The starting design is a 126-residue nanobody modelled against a YlxR domain-containing protein from the Terrabacteria group.

Target: MKKVPLRMCVVTRNREEKRNLLRIVKTPTGEIQVDTTGKLNGKGAYITKSKEVLEIAKKNKALDRALELEIPESIYEEIEKYI

Starting nanobody: QVQLVESGGGLVQAGGSLRLSCAASGNISSTYLAGWYRQTPGSQRELVATIYRSESNPAGNTNYVDSVKGRFTISGDNAKNTVYLQMSSLKPEDTAVYYCNLIMLSGGTGEPLDYWGQGTQVTVSS

The predicted pose of the binder on its target:
Amino acid sequence: MKKVPLRMCVVTRNREEKRNLLRIVKTPTGEIQVDTTGKLNGKGAYITKSKEVLEIAKKNKALDRALELEIPESIYEEIEKYI
Amino acid sequence: QVQLVESGGGLVQAGGSLRLSCAASGNISSTYLAGWYRQTPGSQRELVATIYRSESNPAGNTNYVDSVKGRFTISGDNAKNTVYLQMSSLKPEDTAVYYCNLIMLSGGTGEPLDYWGQGTQVTVSS
């Protein structure tokens, strides 16, 4: 059986199938984008598609640490569209 | 409302061990992220370790920064609403004020509640 790749949520530390996660990318130019295609170049971090997990991420700055820069509020607003 | 009380800090020689405790009082949800942070004068508070718990995973998933992996263990006791940090093989660079943090969702509102303790000093002498 061919195994679907797993990724780790930066908040829960659970390994999940990529379809259950949203990828947030720091591009080579230093911009942060929500990556629904999996094809954007850059450093990626994964977060479970969950309102609870997103709210925890805002408080503990898990994405900021994973991507090594401050995450703009507009990115959190964009993430909410896919949850 | 929740109050967090840290204990277990103190002075210890390099190579020694300490166990920090963080006791929570009040109403604690079954889903939360707890953590230990540390801070030295003139620096930002930095993450040390976290434990994420839920009803489906009460033992919790842990995470550590690289500088403490293999030396520190975060754990919890659900019956006592207490989170621990077991510190072993302590080094002078571990000297800091250690803070307990709890982030949880209260009452089903979806808004997280973020609590901090007042800190406990850990001093490691060479």
């Amino acid at each position: 059986m061919k195994k679907v790749p797993l990724r780790m949520c930066v908040v829960t530390r659970n390994r999940e199938e990529k379809r259950n996660l949203l990828r947030i990318v720091k591009t080579p130019t230093g911009e942060i984008q929500v990556d629904t295609t999996g094809k954007l170049n850059g450093k990626g971090a994964y977060i479970t598609k969950s309102k609870e997990v997103l709210e925890i991420a805002k408080k503990n700055k898990a994405l900021d640490r994973a991507l090594e820069l401050e995450i703009p509020e507009s990115i959190y607003e964009e993430i909410e569209k896919y949850i | 409302q929740v109050q967090l009380v840290e204990s277990g800090g103190g002075l210890v020689q390099a190579g020694g061990s300490l166990r920090l405790s963080c006791a929570a009082s009040g109403n604690i949800s079954s889903t939360y992220l707890a953590g230990w942070y540390r801070q030295t004068p003139g620096s930002q508070r930095e993450l040390v370790a976290t434990i994420y718990r839920s009803e489906s995973n009460p033992a919790g998933n842990t995470n550590y920064v690289d500088s403490v992996k293999g030396r520190f263990t975060i754990s919890g006791d659900n019956a006592k609403n207490t989170v621990y940090l077991q510190m072993s093989s302590l080094k002078p660079e571990d000297t800091a004020v250690y803070y307990c943090n709890l982030i949880m969702l209260s009452g089903g509102t979806g808004e997280p509640l973020d609590y901090w303790g007042q800190g406990t000093q850990v001093t490691v002498s060479s």

Residues are numbered sequentially along each chain, without an antibody numbering scheme. All structures are computer models, and every effect on binding is a prediction obtained by scoring them, not a measurement.

The nanobody's CDR3 lies along a helical stretch of the target, with Leu105 against Glu52, Pro112 against Glu55, Ile103 against Ile56 and Lys59, and Asp114 against Lys59. Leu33 of CDR1 meets the target's Ile56 and Asn60, and Tyr52 of CDR2 rests on the target's loop residue Thr12. The framework also takes part. Its Asn61 hydrogen-bonds to the target's Thr12 backbone and to Asn14, Asn61 and Asn63 both lie against the target's Arg13, with Asn63 hydrogen-bonding to it, and Leu47 touches the target's Arg65. Each new design is compared with the parent, meaning the best design so far.

L105W replaces the CDR3 leucine that leans on the target's Glu52. The design is inferior by the score, and no reliable pose emerges. The indole ring may be too bulky for this spot beside the helix.

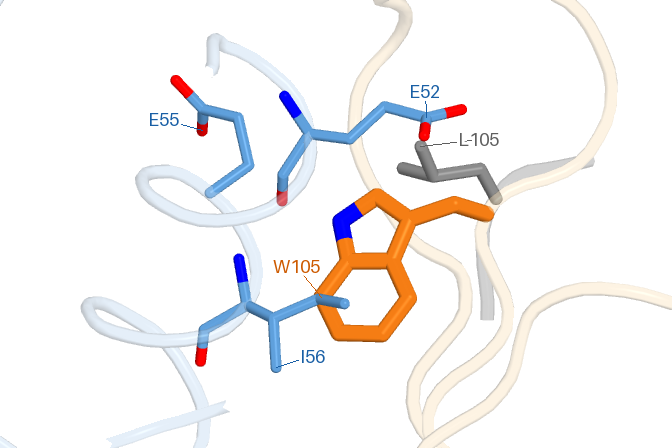
L105W overlaid on the parent's pose near target Glu52, Glu55 and Ile56, with the old side chain gray, the new one orange and target residues blue. These views use one predicted model apiece and draw its polar contacts as dashes; the text counts only contacts that most of the models share.

Y52V/L105N changes the tyrosine on the target's Thr12 and the leucine on its Glu52. By the score, this design is far inferior. It cannot be placed with confidence, and although losing the large aromatic surface is a plausible cause, the two mutations cannot be separated.

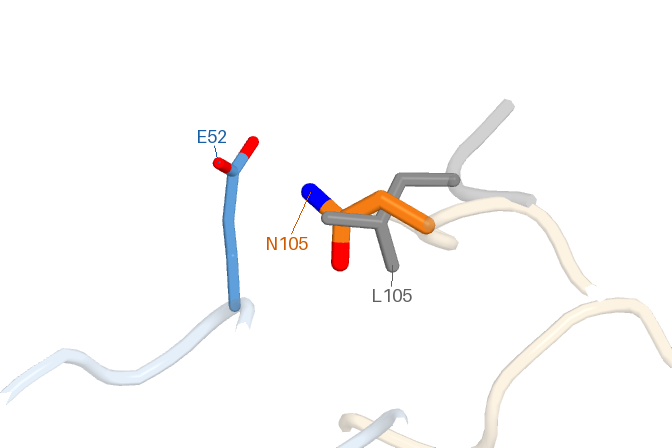
L105N superimposed on the parent's pose, with target Glu52.

Y52T/D114Y alters the same tyrosine along with the aspartate that touches the target's Lys59. The score finds it inferior, and its docking is uncertain. Threonine has less reach than tyrosine, and removing the aspartate gives up a negative charge near a lysine; either could matter.

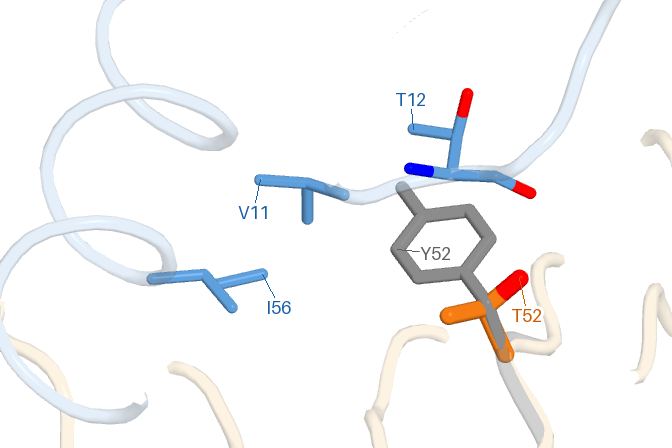
Y52T laid onto the parent's pose beside target Val11, Thr12 and Ile56.

I103V trims one carbon from the isoleucine that sits on the target's Ile56 and Lys59. The result is inferior by the score, with no dependable binding geometry. Sensitivity to so modest a change suggests that the whole isoleucine is needed to fill this nonpolar contact.

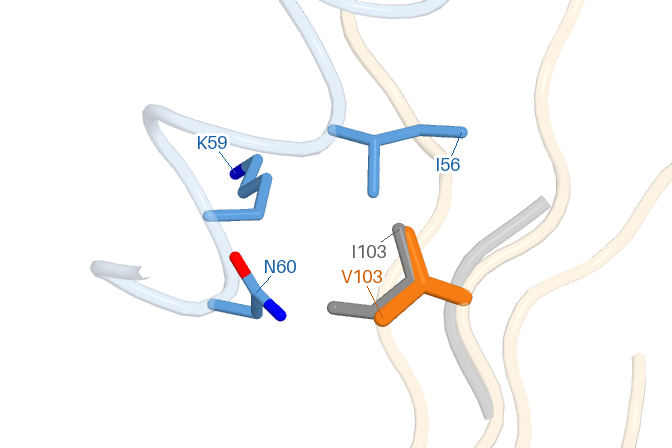
I103V shown on the parent's pose with target Ile56, Lys59 and Asn60.

P112S exchanges the CDR3 proline that rests on the target's Glu55. Design and parent are about level by the score, so the parent stays. Ser112 touches the target's Glu55 and Lys59 and hydrogen-bonds to the Glu55 backbone. That bond may only repay the cost of taking the hydroxyl out of water.

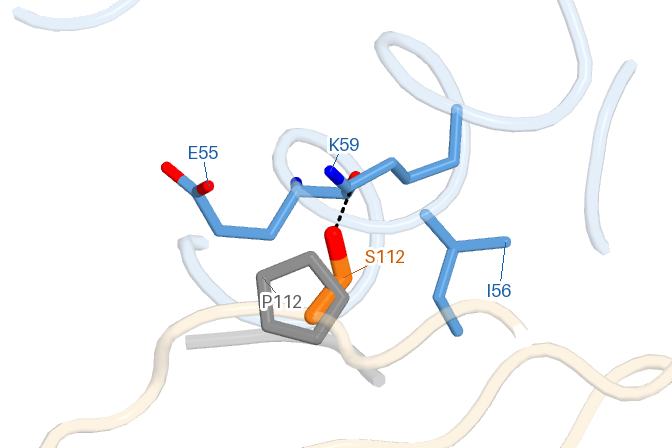
P112S with target Glu55, Ile56 and Lys59.

T31I/L33I mutates two CDR1 residues: Thr31, which has no steady target contact, and Leu33, which meets the target's Ile56 and Asn60. This pair is inferior by the score and yields no trustworthy pose. Isoleucine branches closer to the backbone than leucine and may fit poorly at 33, though position 31 could share the blame.

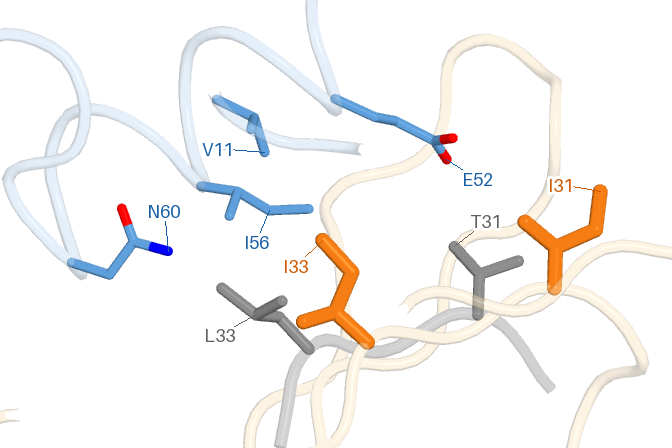
T31I/L33I near target Val11, Glu52, Ile56 and Asn60.

I103Y/L105V puts a ring in place of the isoleucine on the target's Ile56 and Lys59, and shortens the leucine on its Glu52. The design proves far inferior by the score. Its placement is unresolved; crowding by the tyrosine is a likely contributor, but the valine's share is unknown.

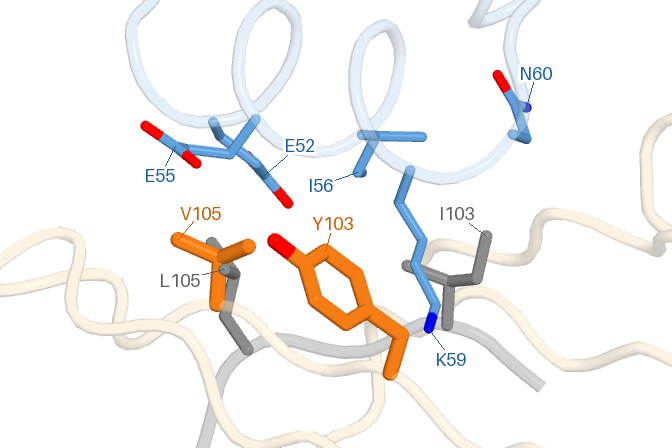
I103Y/L105V with target Glu52, Glu55, Ile56, Lys59 and Asn60.

I103T/L105K makes those same two helix-facing residues polar. By the score it is far inferior, and the model settles on no convincing arrangement. Lysine could in principle pair with the target's Glu52, but any such benefit may be outweighed by a shorter, polar side chain against the target's Ile56.

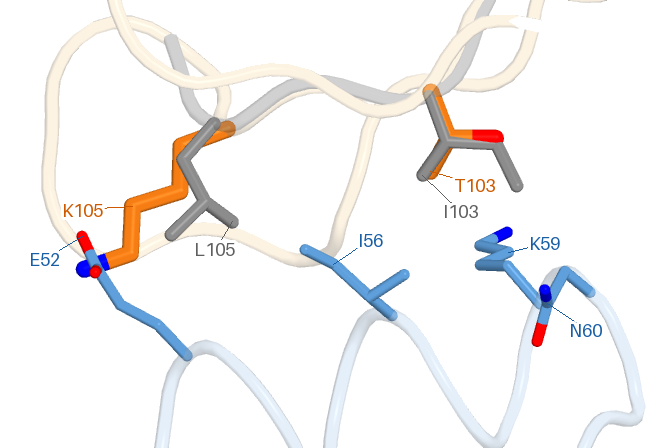
I103T/L105K overlaid on the parent's pose, with target Glu52, Ile56, Lys59 and Asn60.

P112A returns to the proline on the target's Glu55. This design is superior by the score and becomes the parent. Ala112 contacts both Glu55 and Lys59 of the target. Removing the proline ring may let the loop settle against the helix, and a methyl group, unlike serine's hydroxyl, is cheap to bury against the aliphatic stems of these charged residues.

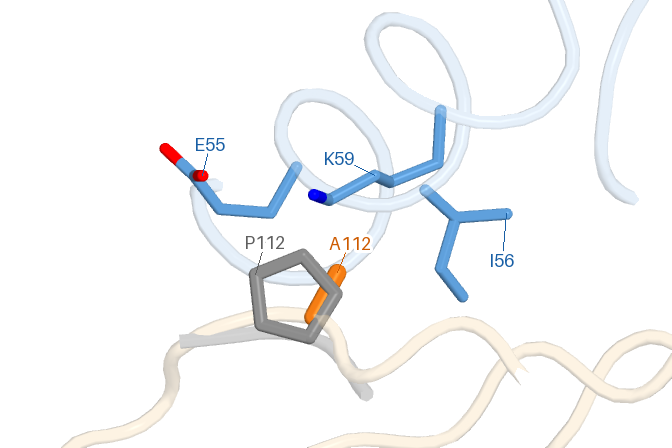
P112A beside target Glu55, Ile56 and Lys59.

I103F enlarges the isoleucine, which in the new parent touches the target's Ile56, Lys59 and Asn60. The score marks it far inferior, and no credible pose is found. Since smaller residues also fare poorly here, the site seems to select for isoleucine's shape, beyond simple hydrophobicity.

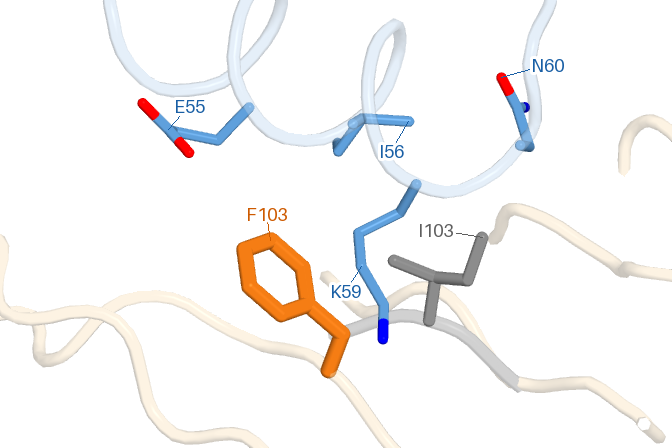
I103F with target Glu55, Ile56, Lys59 and Asn60.

L33H/A112W replaces the leucine on the target's Ile56 and Asn60 and the alanine on its Glu55 and Lys59. The design is inferior by the score. His33 keeps leucine's partners and adds a hydrogen bond to Asn60, while Trp112 spreads over the target's Glu52, Glu55 and Ile56. Elsewhere, nanobody Tyr52 gains target Ile56 and Asp114 gains target Lys59, but Leu105 loses target Glu52. Tryptophan may displace its neighbor, or histidine may be too polar beside Ile56; the added contacts bring no net benefit.

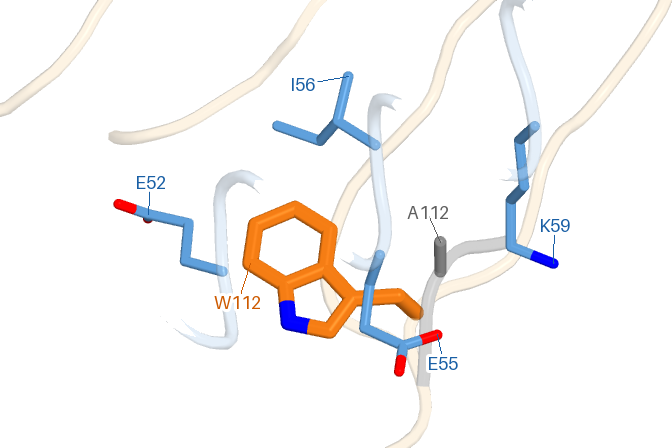
A112W against target Glu52, Glu55, Ile56 and Lys59.

Y52K swaps the CDR2 tyrosine, now resting on the target's Val11 and Thr12, for lysine. This single mutation is far inferior by the score and leaves the binding mode in doubt. A flexible, charged chain is probably a poor substitute for a flat ring on this largely nonpolar patch.

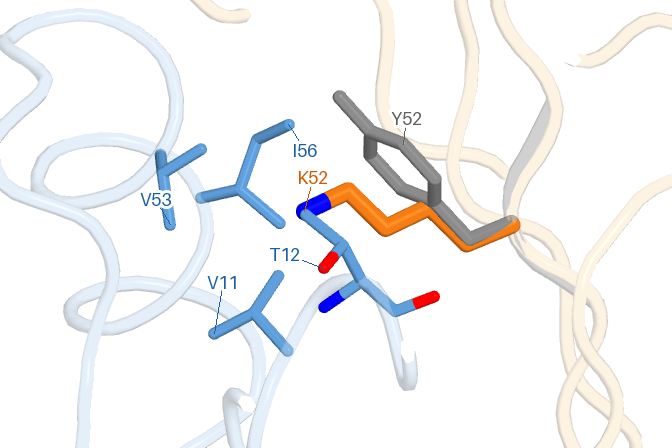
Y52K superimposed on the parent's pose near target Val11, Thr12, Val53 and Ile56.

L105T/L113V changes the leucine on the target's Glu52 and another CDR3 leucine with no consistent target contact. Superior by the score, it takes over as parent, with Ala112 retained. Thr105 stays against Glu52 and now hydrogen-bonds to it, Val113 just grazes the target's Lys59, and Ala112 loses its contact with that lysine. A compact hydroxyl donor plausibly suits the carboxylate, but Val113 may also help by reshaping the loop, so the credit belongs to the pair.

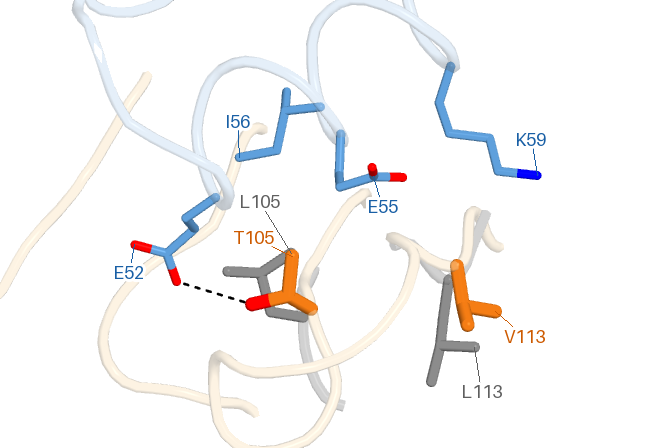
L105T/L113V with target Glu52, Glu55, Ile56 and Lys59.

T31P/A34M alters Thr31, which in this parent touches the target's Glu52, and Ala34, which makes no lasting target contact. The score leaves it roughly equal to the parent, which is kept. Pro31 still meets Glu52, and Met34 finds no steady partner on the target. Ala112 regains the target's Lys59 while Thr105 loses its hydrogen bond, so either these shifts offset each other or that bond is not decisive.

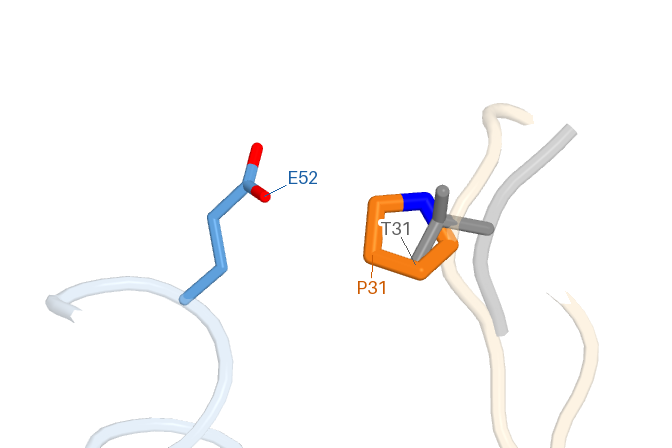
T31P next to target Glu52.

Y52F/G110R removes the hydroxyl from the tyrosine on the target's Val11 and Thr12, and replaces a CDR3 glycine that skims its Glu55. The design is inferior by the score. Phe52 keeps both of tyrosine's partners, and Arg110 only brushes the target's Lys51 and Glu55. These contacts do not explain the decline.

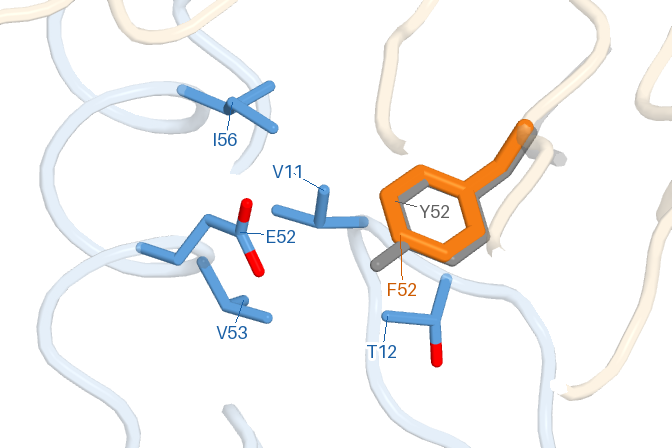
Y52F among target Val11, Thr12, Glu52, Val53 and Ile56.

Y52F/S106D combines the same tyrosine mutation with a change at CDR3 Ser106, which has no stable target contact. By the score, this design too is inferior. Phe52 again covers the target's Val11 and Thr12, Asp106 engages nothing steadily, and Ala112 picks up the target's Lys59. Two declines sharing Y52F suggest that the hydroxyl matters, although no hydrogen bond from it to the target is seen.

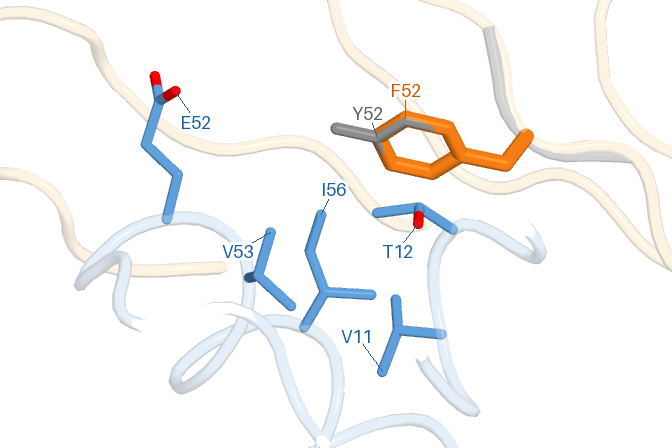
Y52F, as modelled alongside S106D, with target Val11, Thr12, Glu52, Val53 and Ile56.

G110R alone replaces the glycine that lightly touches the target's Glu55. It is about even with the parent by the score and is not adopted. Arg110 makes only glancing contact with Glu55, so the position probably lies at the rim of the interface. This points to Y52F as the likelier cause of the decline in Y52F/G110R.

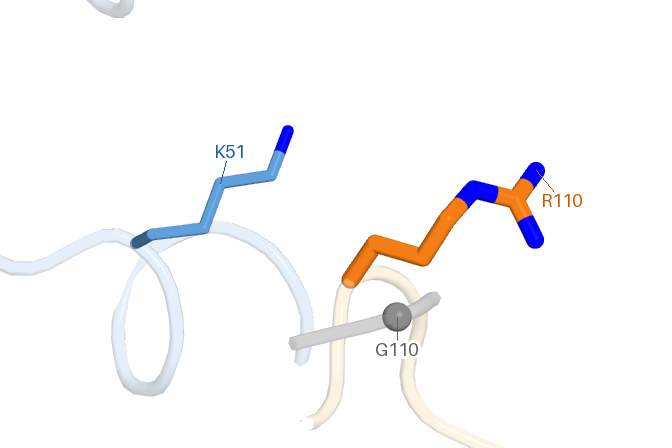
G110R with target Lys51.

The best design overall carries L105T/P112A/L113V. It is far superior to the start by the score, and its predicted interface is moderately confident.

Final nanobody: QVQLVESGGGLVQAGGSLRLSCAASGNISSTYLAGWYRQTPGSQRELVATIYRSESNPAGNTNYVDSVKGRFTISGDNAKNTVYLQMSSLKPEDTAVYYCNLIMTSGGTGEAVDYWGQGTQVTVSS

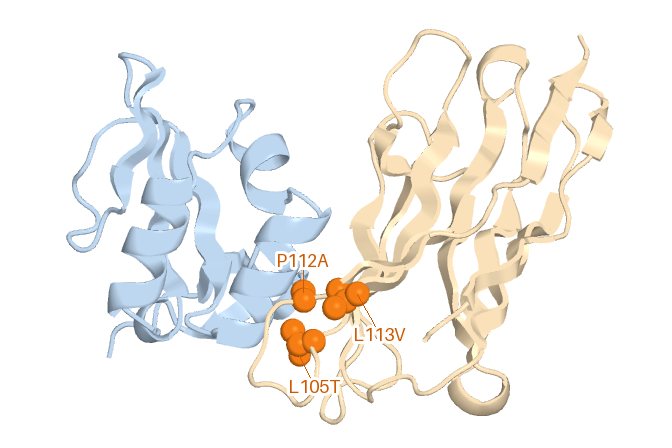
The final complex, with the target pale blue, the nanobody pale orange and the side chains that differ from the start as orange spheres.

The predictions favor a binder that covers the target's Ile56 and Asn60 with closely fitted aliphatic side chains, Ile103 and Leu33, and lays Tyr52 over the target's Val11 and Thr12. Along the acidic side of the helix they favor small residues: Ala112, which in the final model meets the target's Glu55 and Ile56, and Thr105, accompanied by Val113, as a hydrogen-bond donor to the target's Glu52. Framework Asn61, Asn63 and Leu47 hold the target's Thr12, Arg13, Asn14 and Arg65, though their importance is untested. The changes to avoid, by these predictions, are shrinking or enlarging Ile103, replacing Tyr52, probably even with phenylalanine, and introducing tryptophan at 105 or perhaps 112. An added hydrogen bond or a charge at the rim does not by itself promise better predicted binding.